# Lab notebook: a 67-residue minibinder against a DUF1344 domain-containing protein

A single glutamate sits among four lysines at the site studied here, on the surface of a DUF1344 domain-containing protein from Verrucomicrobiae. Threonines, an isoleucine pair, a proline and a histidine fill in the rest. The site therefore offers a binder mostly positive charge, with some greasy and polar surface between. All structures and all outcomes below were computed by a prediction model; no assay has measured any of them.

Target sequence: MKKTITILSALALSAGLSYAGCGKVDTTSGKITSYDAEKKIIVVEAEGGAKTTLTITPTSKYAGKDGKDVKIEDLQGKTVKVDSEHKKVTSVKEA

Starting binder sequence: SEMMARRALYRIEDRIFDQLEQGNKREADRLLRQERRMLAALAGLLSPKNLAEFRWMISVMRVRIRN

In silico complex, binder last:
């Protein structure tokens, strides 16, 4: 039987690959200079000073340098790579 | 098709983002009401996941317009 444990593990697998989306994935590199939790905004500033405003979503994923899950608050002021689709964040990884 | 419905909705969202960046909340609100109508008309073409994502984005943009 081994019961209902299998059902719970299937949930995690469906969200595994950040590259499985249908549209274009844009990659933005730079420093997170602003985070607004009410408006769901992050601003990423590239070395040339270009600022990109992106929207975080309930499915956005955030990872530290070691690849372990972190909170978006832990990434404020850090240099990151952000993958997005149509200006919505898919993932953020500390560089 | 779902791809065409998504593209139409993304185009109006891009315009809303542009208006919000310019501080033009009145025009952003007009465009948001237009997006809501378009989403209602296109809802049957969207997967449940994509429909939920567009509805969530609309709620986020309303917060940005209000604040």

The lone glutamate is the target's Glu38, and the lysines are Lys39, Lys40, Lys87 and Lys88. In the starting model, the binder met this surface with helices 1 and 3. From helix 1, Tyr10 lay against the target's His86 and Phe17 against Lys87. From helix 3, Trp56 covered Lys40, Thr55, Ile56, Thr57 and Pro58, while Met57 and Val60 added smaller contacts. Arg64, also on helix 3, hydrogen-bonded to the backbone of Lys39 and Lys40 and to Thr55. Each variant below was compared with the best design so far.

## 1. Asp14 to Trp and Arg64 to Glu

This variant changed helix 1 and helix 3 together. Predicted affinity was lower, and neither edit was kept. Asp14 had made no steady contact with the target, whereas Arg64 had held the backbone of Lys39 and Lys40, bonded to Thr55 and lain along Lys39 and Ile41. Neither new side chain was placed with confidence. The loss of arginine's hydrogen bonds may have contributed, but the paired edits cannot be separated.

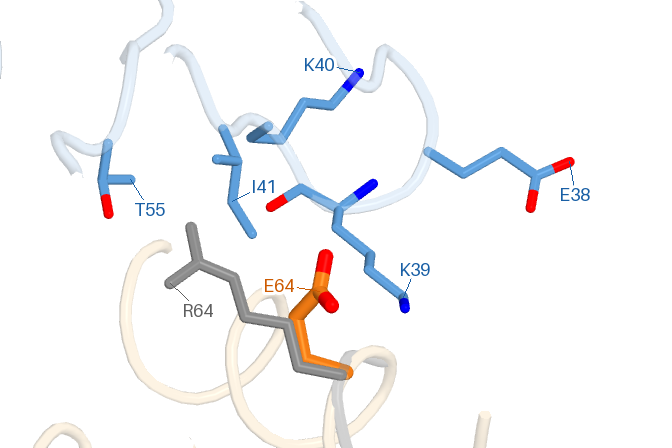
Arg64 to Glu, with the old side chain gray, the new one orange and target residues Glu38, Lys39, Lys40, Ile41 and Thr55 blue; the variant is laid onto the earlier design's pose. In every panel, a dashed line is a polar contact in that particular model; some don't hold up in repeat predictions, and the text doesn't count them.

## 2. Met61 to Phe

This edit replaced a flexible side chain on helix 3 with an aromatic one. Predicted affinity was higher, so Phe61 was carried forward. Neither Met61 nor Phe61 made steady contact with the target. The differences lay elsewhere on the binder: Arg7 gained a hydrogen bond to the backbone of the target's Ala20, Val63 came to rest against Glu38, and Asn67 hydrogen-bonded to Glu38. Any benefit from Phe61 was therefore probably indirect, and the contacts do not show how it arose.

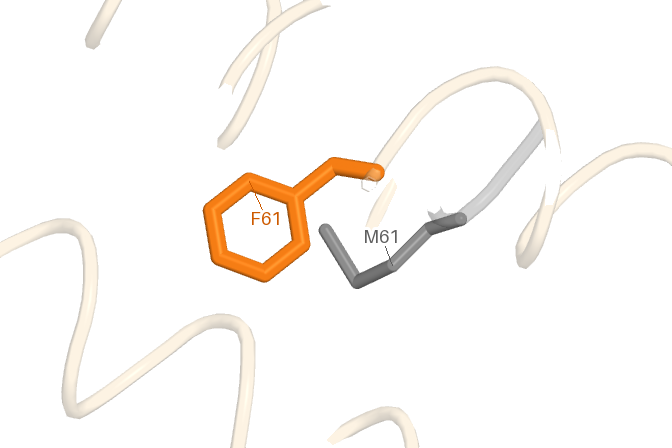
Met61 to Phe; no target residue is close enough to be drawn.

## 3. Ala5 to Val

Here a small residue near the start of helix 1 became slightly bulkier. Predicted affinity was essentially unchanged, and Ala5 stayed in the best design so far. Position 5 made no steady contact in either version, yet the binder's pose shifted. Arg7 lost its hydrogen bond to the backbone of the target's Ala20, and Glu13 lost a salt bridge with Lys88. Why those losses left the prediction level is not clear from the contacts.

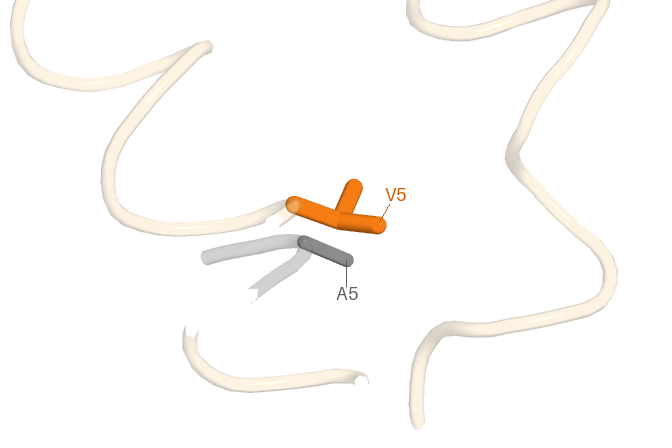
Ala5 to Val; no target residue is close enough to be drawn.

## 4. Val63 to Ala

This edit trimmed a side chain on helix 3, one turn before the end of the binder. Predicted affinity was lower, and Val63 was retained. Val63 had rested against the target's Glu38; the model gave Ala63 no reliable placement. Alanine is smaller and offers less surface, which may explain the weaker prediction.

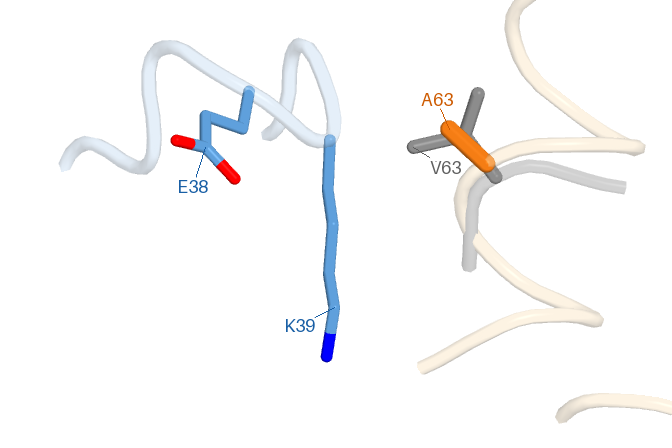
Val63 to Ala, with target residues Glu38 and Lys39.

## 5. Glu35 to Arg

On helix 2, a negative side chain became a positive one. Predicted affinity was higher, and Arg35 joined Phe61 in the best design so far. Neither Glu35 nor Arg35 steadily touched the target. The one contact change was a loss: Arg7 no longer hydrogen-bonded to the backbone of Ala20. The interface contacts offer no explanation for the gain.

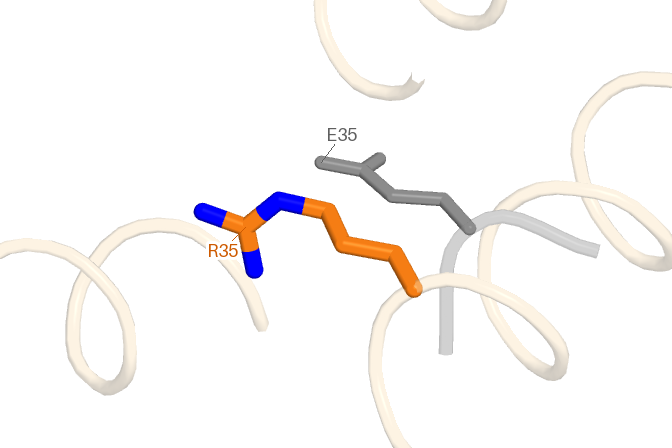
Glu35 to Arg; no target residue is close enough to be drawn.

## 6. Glu13 to Gln

This edit on helix 1 kept the side chain's approximate size but removed its charge. Predicted affinity was much lower, and Glu13 was kept. Glu13 had formed a salt bridge with the target's Lys88, while Gln13 made only marginal contact with His86 and Lys88. Lys88 did find other partners, with Tyr10 hydrogen-bonding to it and lying against it, and Glu53 forming a salt bridge. These gains did not offset the drop. The likeliest reason is that neutral glutamine cannot supply the charge attraction that glutamate gave.

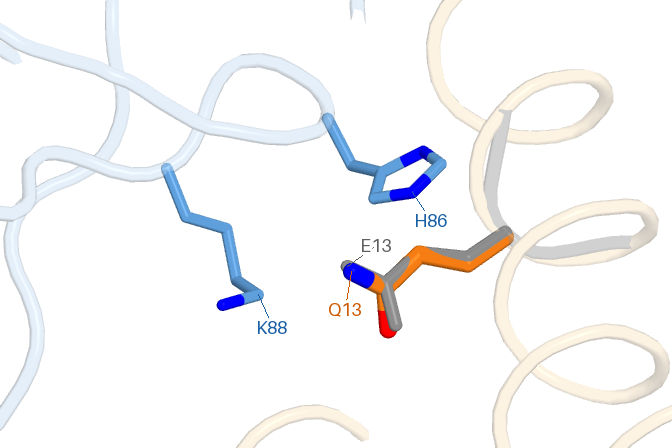
Glu13 to Gln, with target residues His86 and Lys88; the old binder is laid onto the new pose.

## 7. Val63 to Glu

Position 63 on helix 3 was revisited, this time with an acidic side chain. Predicted affinity was lower, and Val63 stayed. Val63 had nestled against Glu38 and Lys39 of the target. Glu63 still lay along Lys39, but its negative charge also sat close to that of Glu38. Repulsion between the two acids probably outweighed any attraction to the neighboring lysine.

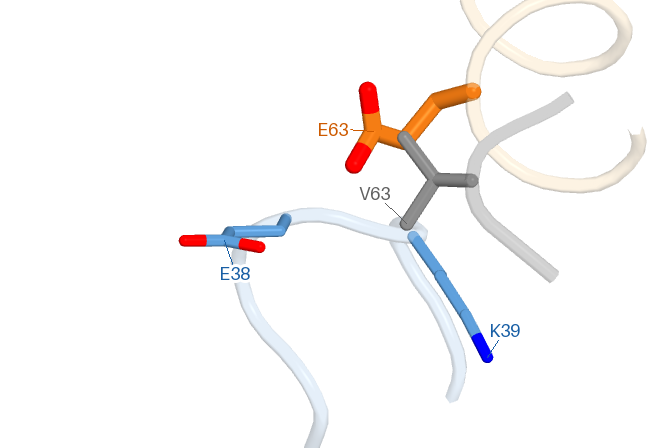
Val63 to Glu, with target residues Glu38 and Lys39.

## 8. Phe17 to Trp and Glu53 to Met

One aromatic residue replaced another on helix 1, and an acid on helix 3 gave way to a greasy side chain. Predicted affinity was much lower, and both edits were dropped. Phe17 had covered the target's Lys87, while Trp17 only grazed Thr55. Glu53 had scarcely reached Thr59, whereas Met53 lay against Lys88.

The pose also shifted. Tyr10 gained a hydrogen bond to Glu85, Lys49 settled against Thr59, and Trp56 hydrogen-bonded to the backbone of Ile56. In exchange, the binder lost the salt bridge between Asp18 and Lys87 and Arg64's hydrogen bonds to the backbone of Lys39 and Lys40. Those polar losses may account for the drop, though neither edit can be blamed alone.

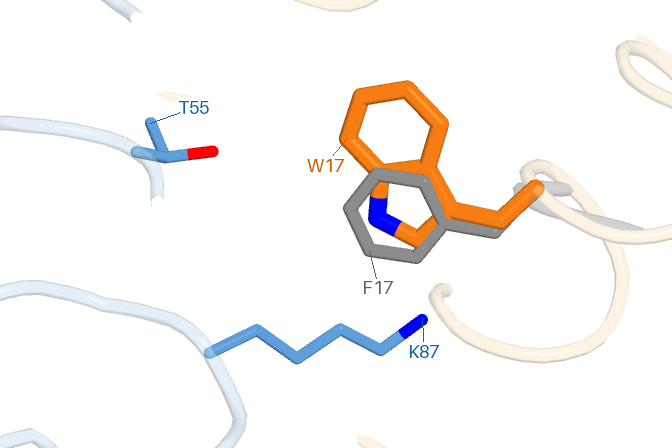
Phe17 to Trp, with target residues Thr55 and Lys87; the old binder is laid onto the new pose.

## 9. Arg64 to Lys

This edit on helix 3 preserved the positive charge but changed the group that carries it. Predicted affinity was much lower, and Arg64 was retained. Arg64 had hydrogen-bonded to the backbone of Lys39 and Lys40 and to Thr55, while also lying against Lys39, Ile41 and Thr55. Lys64 had no confident placement. Positive charge alone was evidently not enough in the model; arginine's broader hydrogen-bonding group probably matters.

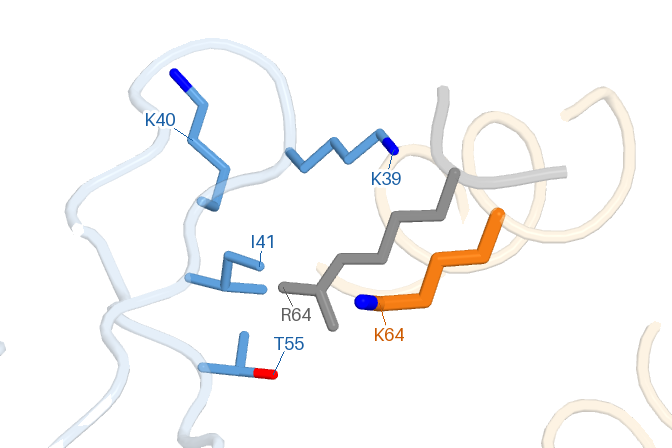
Arg64 to Lys, with target residues Lys39, Lys40, Ile41 and Thr55.

## 10. Phe17 to Trp and Arg64 to Ser

Trp17 appeared again on helix 1, now alongside a short polar side chain on helix 3. Predicted affinity was lower, and neither edit was adopted. Trp17 once more left Lys87 and only brushed Thr55, while Ser64 kept just a slight contact with Lys39 in place of arginine's hydrogen bonds.

As the pose shifted, Arg6 formed a salt bridge with the target's Glu85, Trp56 hydrogen-bonded to the backbone of Ile56, and Val60 moved against Thr55. Asp18 lost its salt bridge with Lys87. Serine is probably too short to replace arginine's reach, but the share owed to each edit remains unknown.

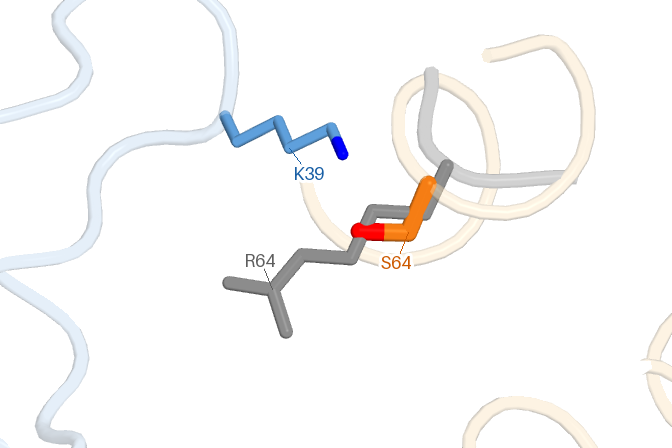
Arg64 to Ser, with target residue Lys39; the old binder is laid onto the new pose.

## 11. Glu21 to Lys

This edit reversed a charge toward the end of helix 1. Predicted affinity was lower, and Glu21 remained. Glu21 had made only a slight contact with the target's Lys87, and Lys21 made no steady contact at all. Arg6 gained a salt bridge with Glu85, without rescuing the prediction. Placing a positive side chain near a lysine was probably unfavorable.

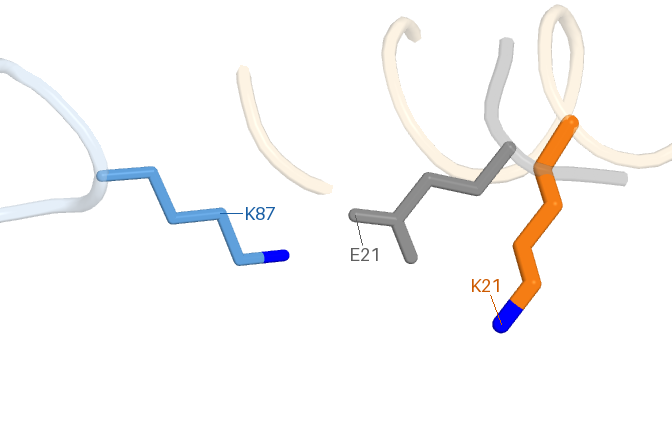
Glu21 to Lys, with target residue Lys87.

## 12. Arg64 to Val

Here the long, charged side chain on helix 3 became short and greasy. Predicted affinity was much lower, and Arg64 was kept. The hydrogen bonds to the backbone of Lys39 and Lys40 and to Thr55 had no replacement, since Val64 was not confidently placed. A valine side chain cannot form hydrogen bonds, which fits the large drop.

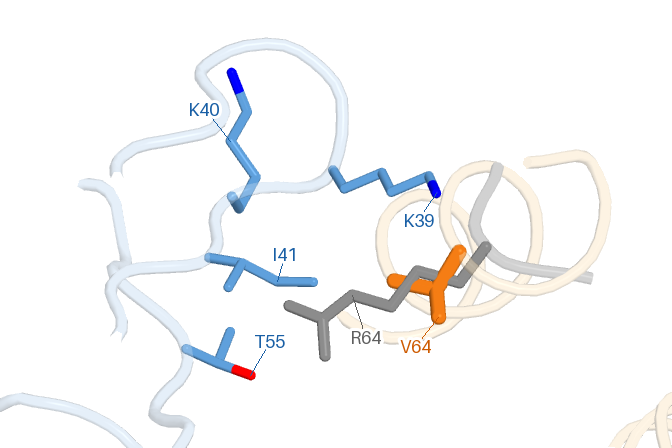
Arg64 to Val, with target residues Lys39, Lys40, Ile41 and Thr55; the variant is laid onto the earlier design's pose.

## 13. Arg64 to Leu and Asn67 to His

This variant paired a greasy side chain at position 64 with a new one at the binder's last residue, in a loop. Predicted affinity was much lower, and both original residues stayed. Arg64 had made its usual hydrogen bonds to Lys39, Lys40 and Thr55, whereas Asn67 had only skimmed Glu38 and Lys39. Neither Leu64 nor His67 had a dependable position. Leucine's inability to hydrogen-bond is a plausible cause, but the contribution of His67 was not isolated.

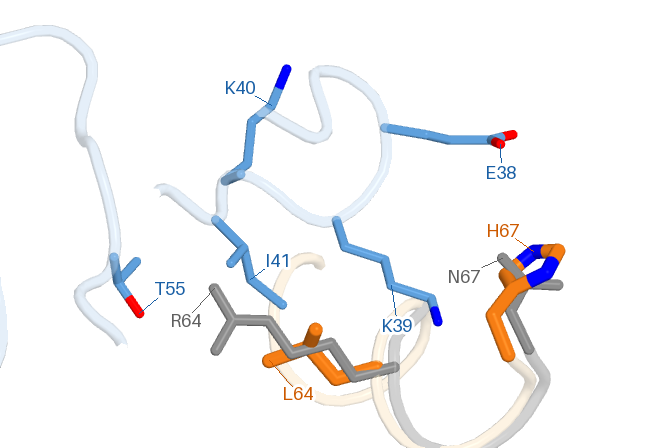
Arg64 to Leu and Asn67 to His, with target residues Glu38, Lys39, Lys40, Ile41 and Thr55; the variant is laid onto the earlier design's pose.

## 14. Asp18 to Asn and Trp56 to Phe

An acid on helix 1 became its neutral relative, and the large aromatic residue on helix 3 became a smaller one. Predicted affinity was higher, and both edits were carried forward. Asn18 replaced Asp18's salt bridge with the target's Lys87 by a hydrogen bond to the same residue. Phe56 covered Lys40, Thr57 and Pro58, just as Trp56 had. The smaller ring was evidently sufficient for those contacts, but they do not explain the gain or show which edit produced it.

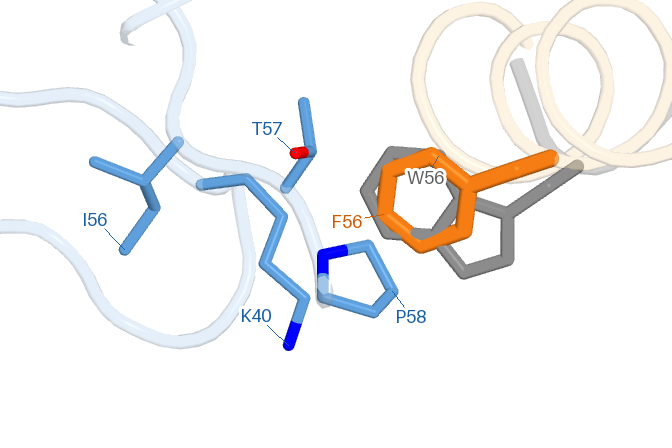
Trp56 to Phe, with target residues Lys40, Ile56, Thr57 and Pro58.

## 15. Tyr10 to Phe and Phe17 to Tyr

These two edits on helix 1 removed a hydroxyl at one position and added one at another. Predicted affinity was lower, and both were set aside. Phe10 still lay against His86, as Tyr10 had, and Tyr17 still covered Lys87, as Phe17 had. The pose nevertheless shifted: Arg6 gained a salt bridge with Glu85, while Asn18 lost its hydrogen bond to Lys87. That lost bond may have contributed, but the effects of the two edits cannot be told apart.

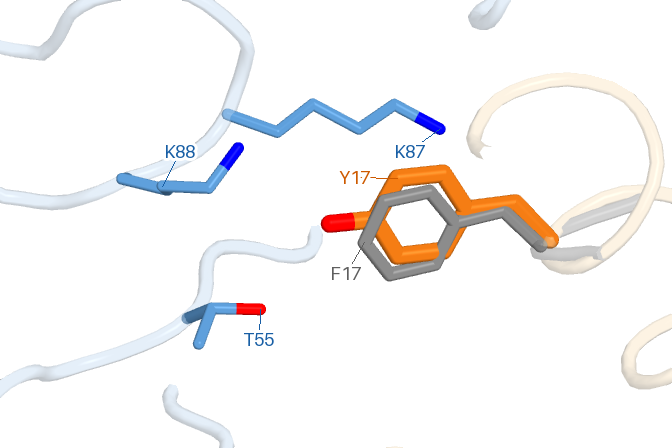
Phe17 to Tyr, with target residues Thr55, Lys87 and Lys88; the old binder is laid onto the new pose.

## 16. Tyr10 to Thr and Phe56 to Leu

This variant removed an aromatic ring from each of the two contacting helices. Predicted affinity was much lower, and neither edit was kept. Tyr10 had rested against His86, and Phe56 had covered Lys40, Thr57 and Pro58. Neither Thr10 nor Leu56 was positioned with confidence. Losing both flat aromatic surfaces may explain the result, although this pair cannot divide the blame.

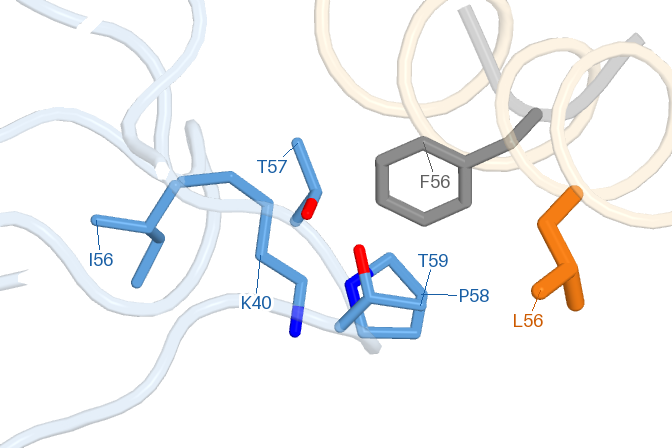
Phe56 to Leu, with target residues Lys40, Ile56, Thr57, Pro58 and Thr59.

## 17. Phe56 to Ile

Position 56 on helix 3 changed alone, from an aromatic side chain to a branched greasy one. Predicted affinity was much lower, and Phe56 was retained. Its contacts with Lys40, Thr57 and Pro58 had no confident counterpart from Ile56. Both side chains are greasy, so the missing aromatic ring is the likelier reason.

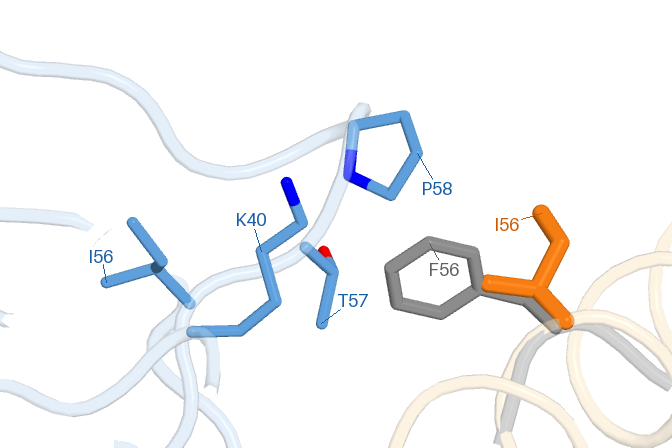
Phe56 to Ile, with target residues Lys40, Ile56, Thr57 and Pro58; the variant is laid onto the earlier design's pose.

## 18. Phe17 to Tyr and Phe56 to Leu

The last variant joined a hydroxyl-bearing ring on helix 1 to a non-aromatic side chain on helix 3. Predicted affinity was much lower, and both phenylalanines stayed. Phe17 had covered Lys87, and Phe56 had covered Lys40, Thr57 and Pro58; neither replacement had a trustworthy placement. Loss of the ring at position 56 is a reasonable suspect, but Tyr17 may also have contributed.

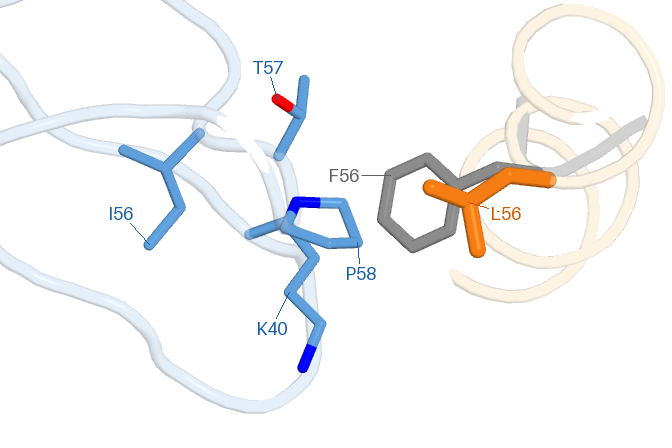
Phe56 to Leu, with target residues Lys40, Ile56, Thr57 and Pro58; the variant is laid onto the earlier design's pose.

## The best design and what this target wants

The overall best was the variant carrying Phe61, Arg35, Asn18 and Phe56. Its predicted affinity was much higher than that of the starting design, and its interface was modelled with confidence.

Final binder sequence: SEMMARRALYRIEDRIFNQLEQGNKREADRLLRQRRRMLAALAGLLSPKNLAEFRFMISVFRVRIRN

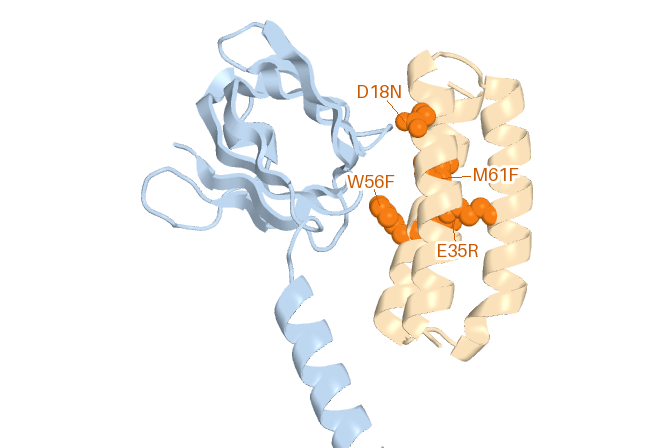
The whole final complex, with the target pale blue, the binder pale orange and the side chains that differ from the start shown as orange spheres.

The predictions favor arginine at position 64, where it hydrogen-bonds to the backbone of the target's Lys39 and Lys40 and to Thr55. Lysine and valine each brought a large drop alone, and glutamate, serine and leucine did no better within pairs. Position 56 favors an aromatic side chain over Lys40, Thr57 and Pro58. Isoleucine failed to hold that place in the model, as did leucine in paired edits; phenylalanine's advantage over tryptophan is less certain because Asn18 arrived with it.

On helix 1, the predictions favor a negative charge at position 13 to meet Lys88, and they disfavor a positive one at position 21, near Lys87. Position 63 suits a modest greasy side chain beside Glu38: alanine was predicted weaker, as was acidic glutamate. Tyr10 and Phe17 look worth keeping against His86 and Lys87, but their replacements were only tested in pairs. Met57 and Val60 also contribute contacts, though no edit tested them.

Phe61 and Arg35 each raised predicted affinity without steadily touching the target, so positions outside the interface deserve attention too, even when contacts cannot explain their effect.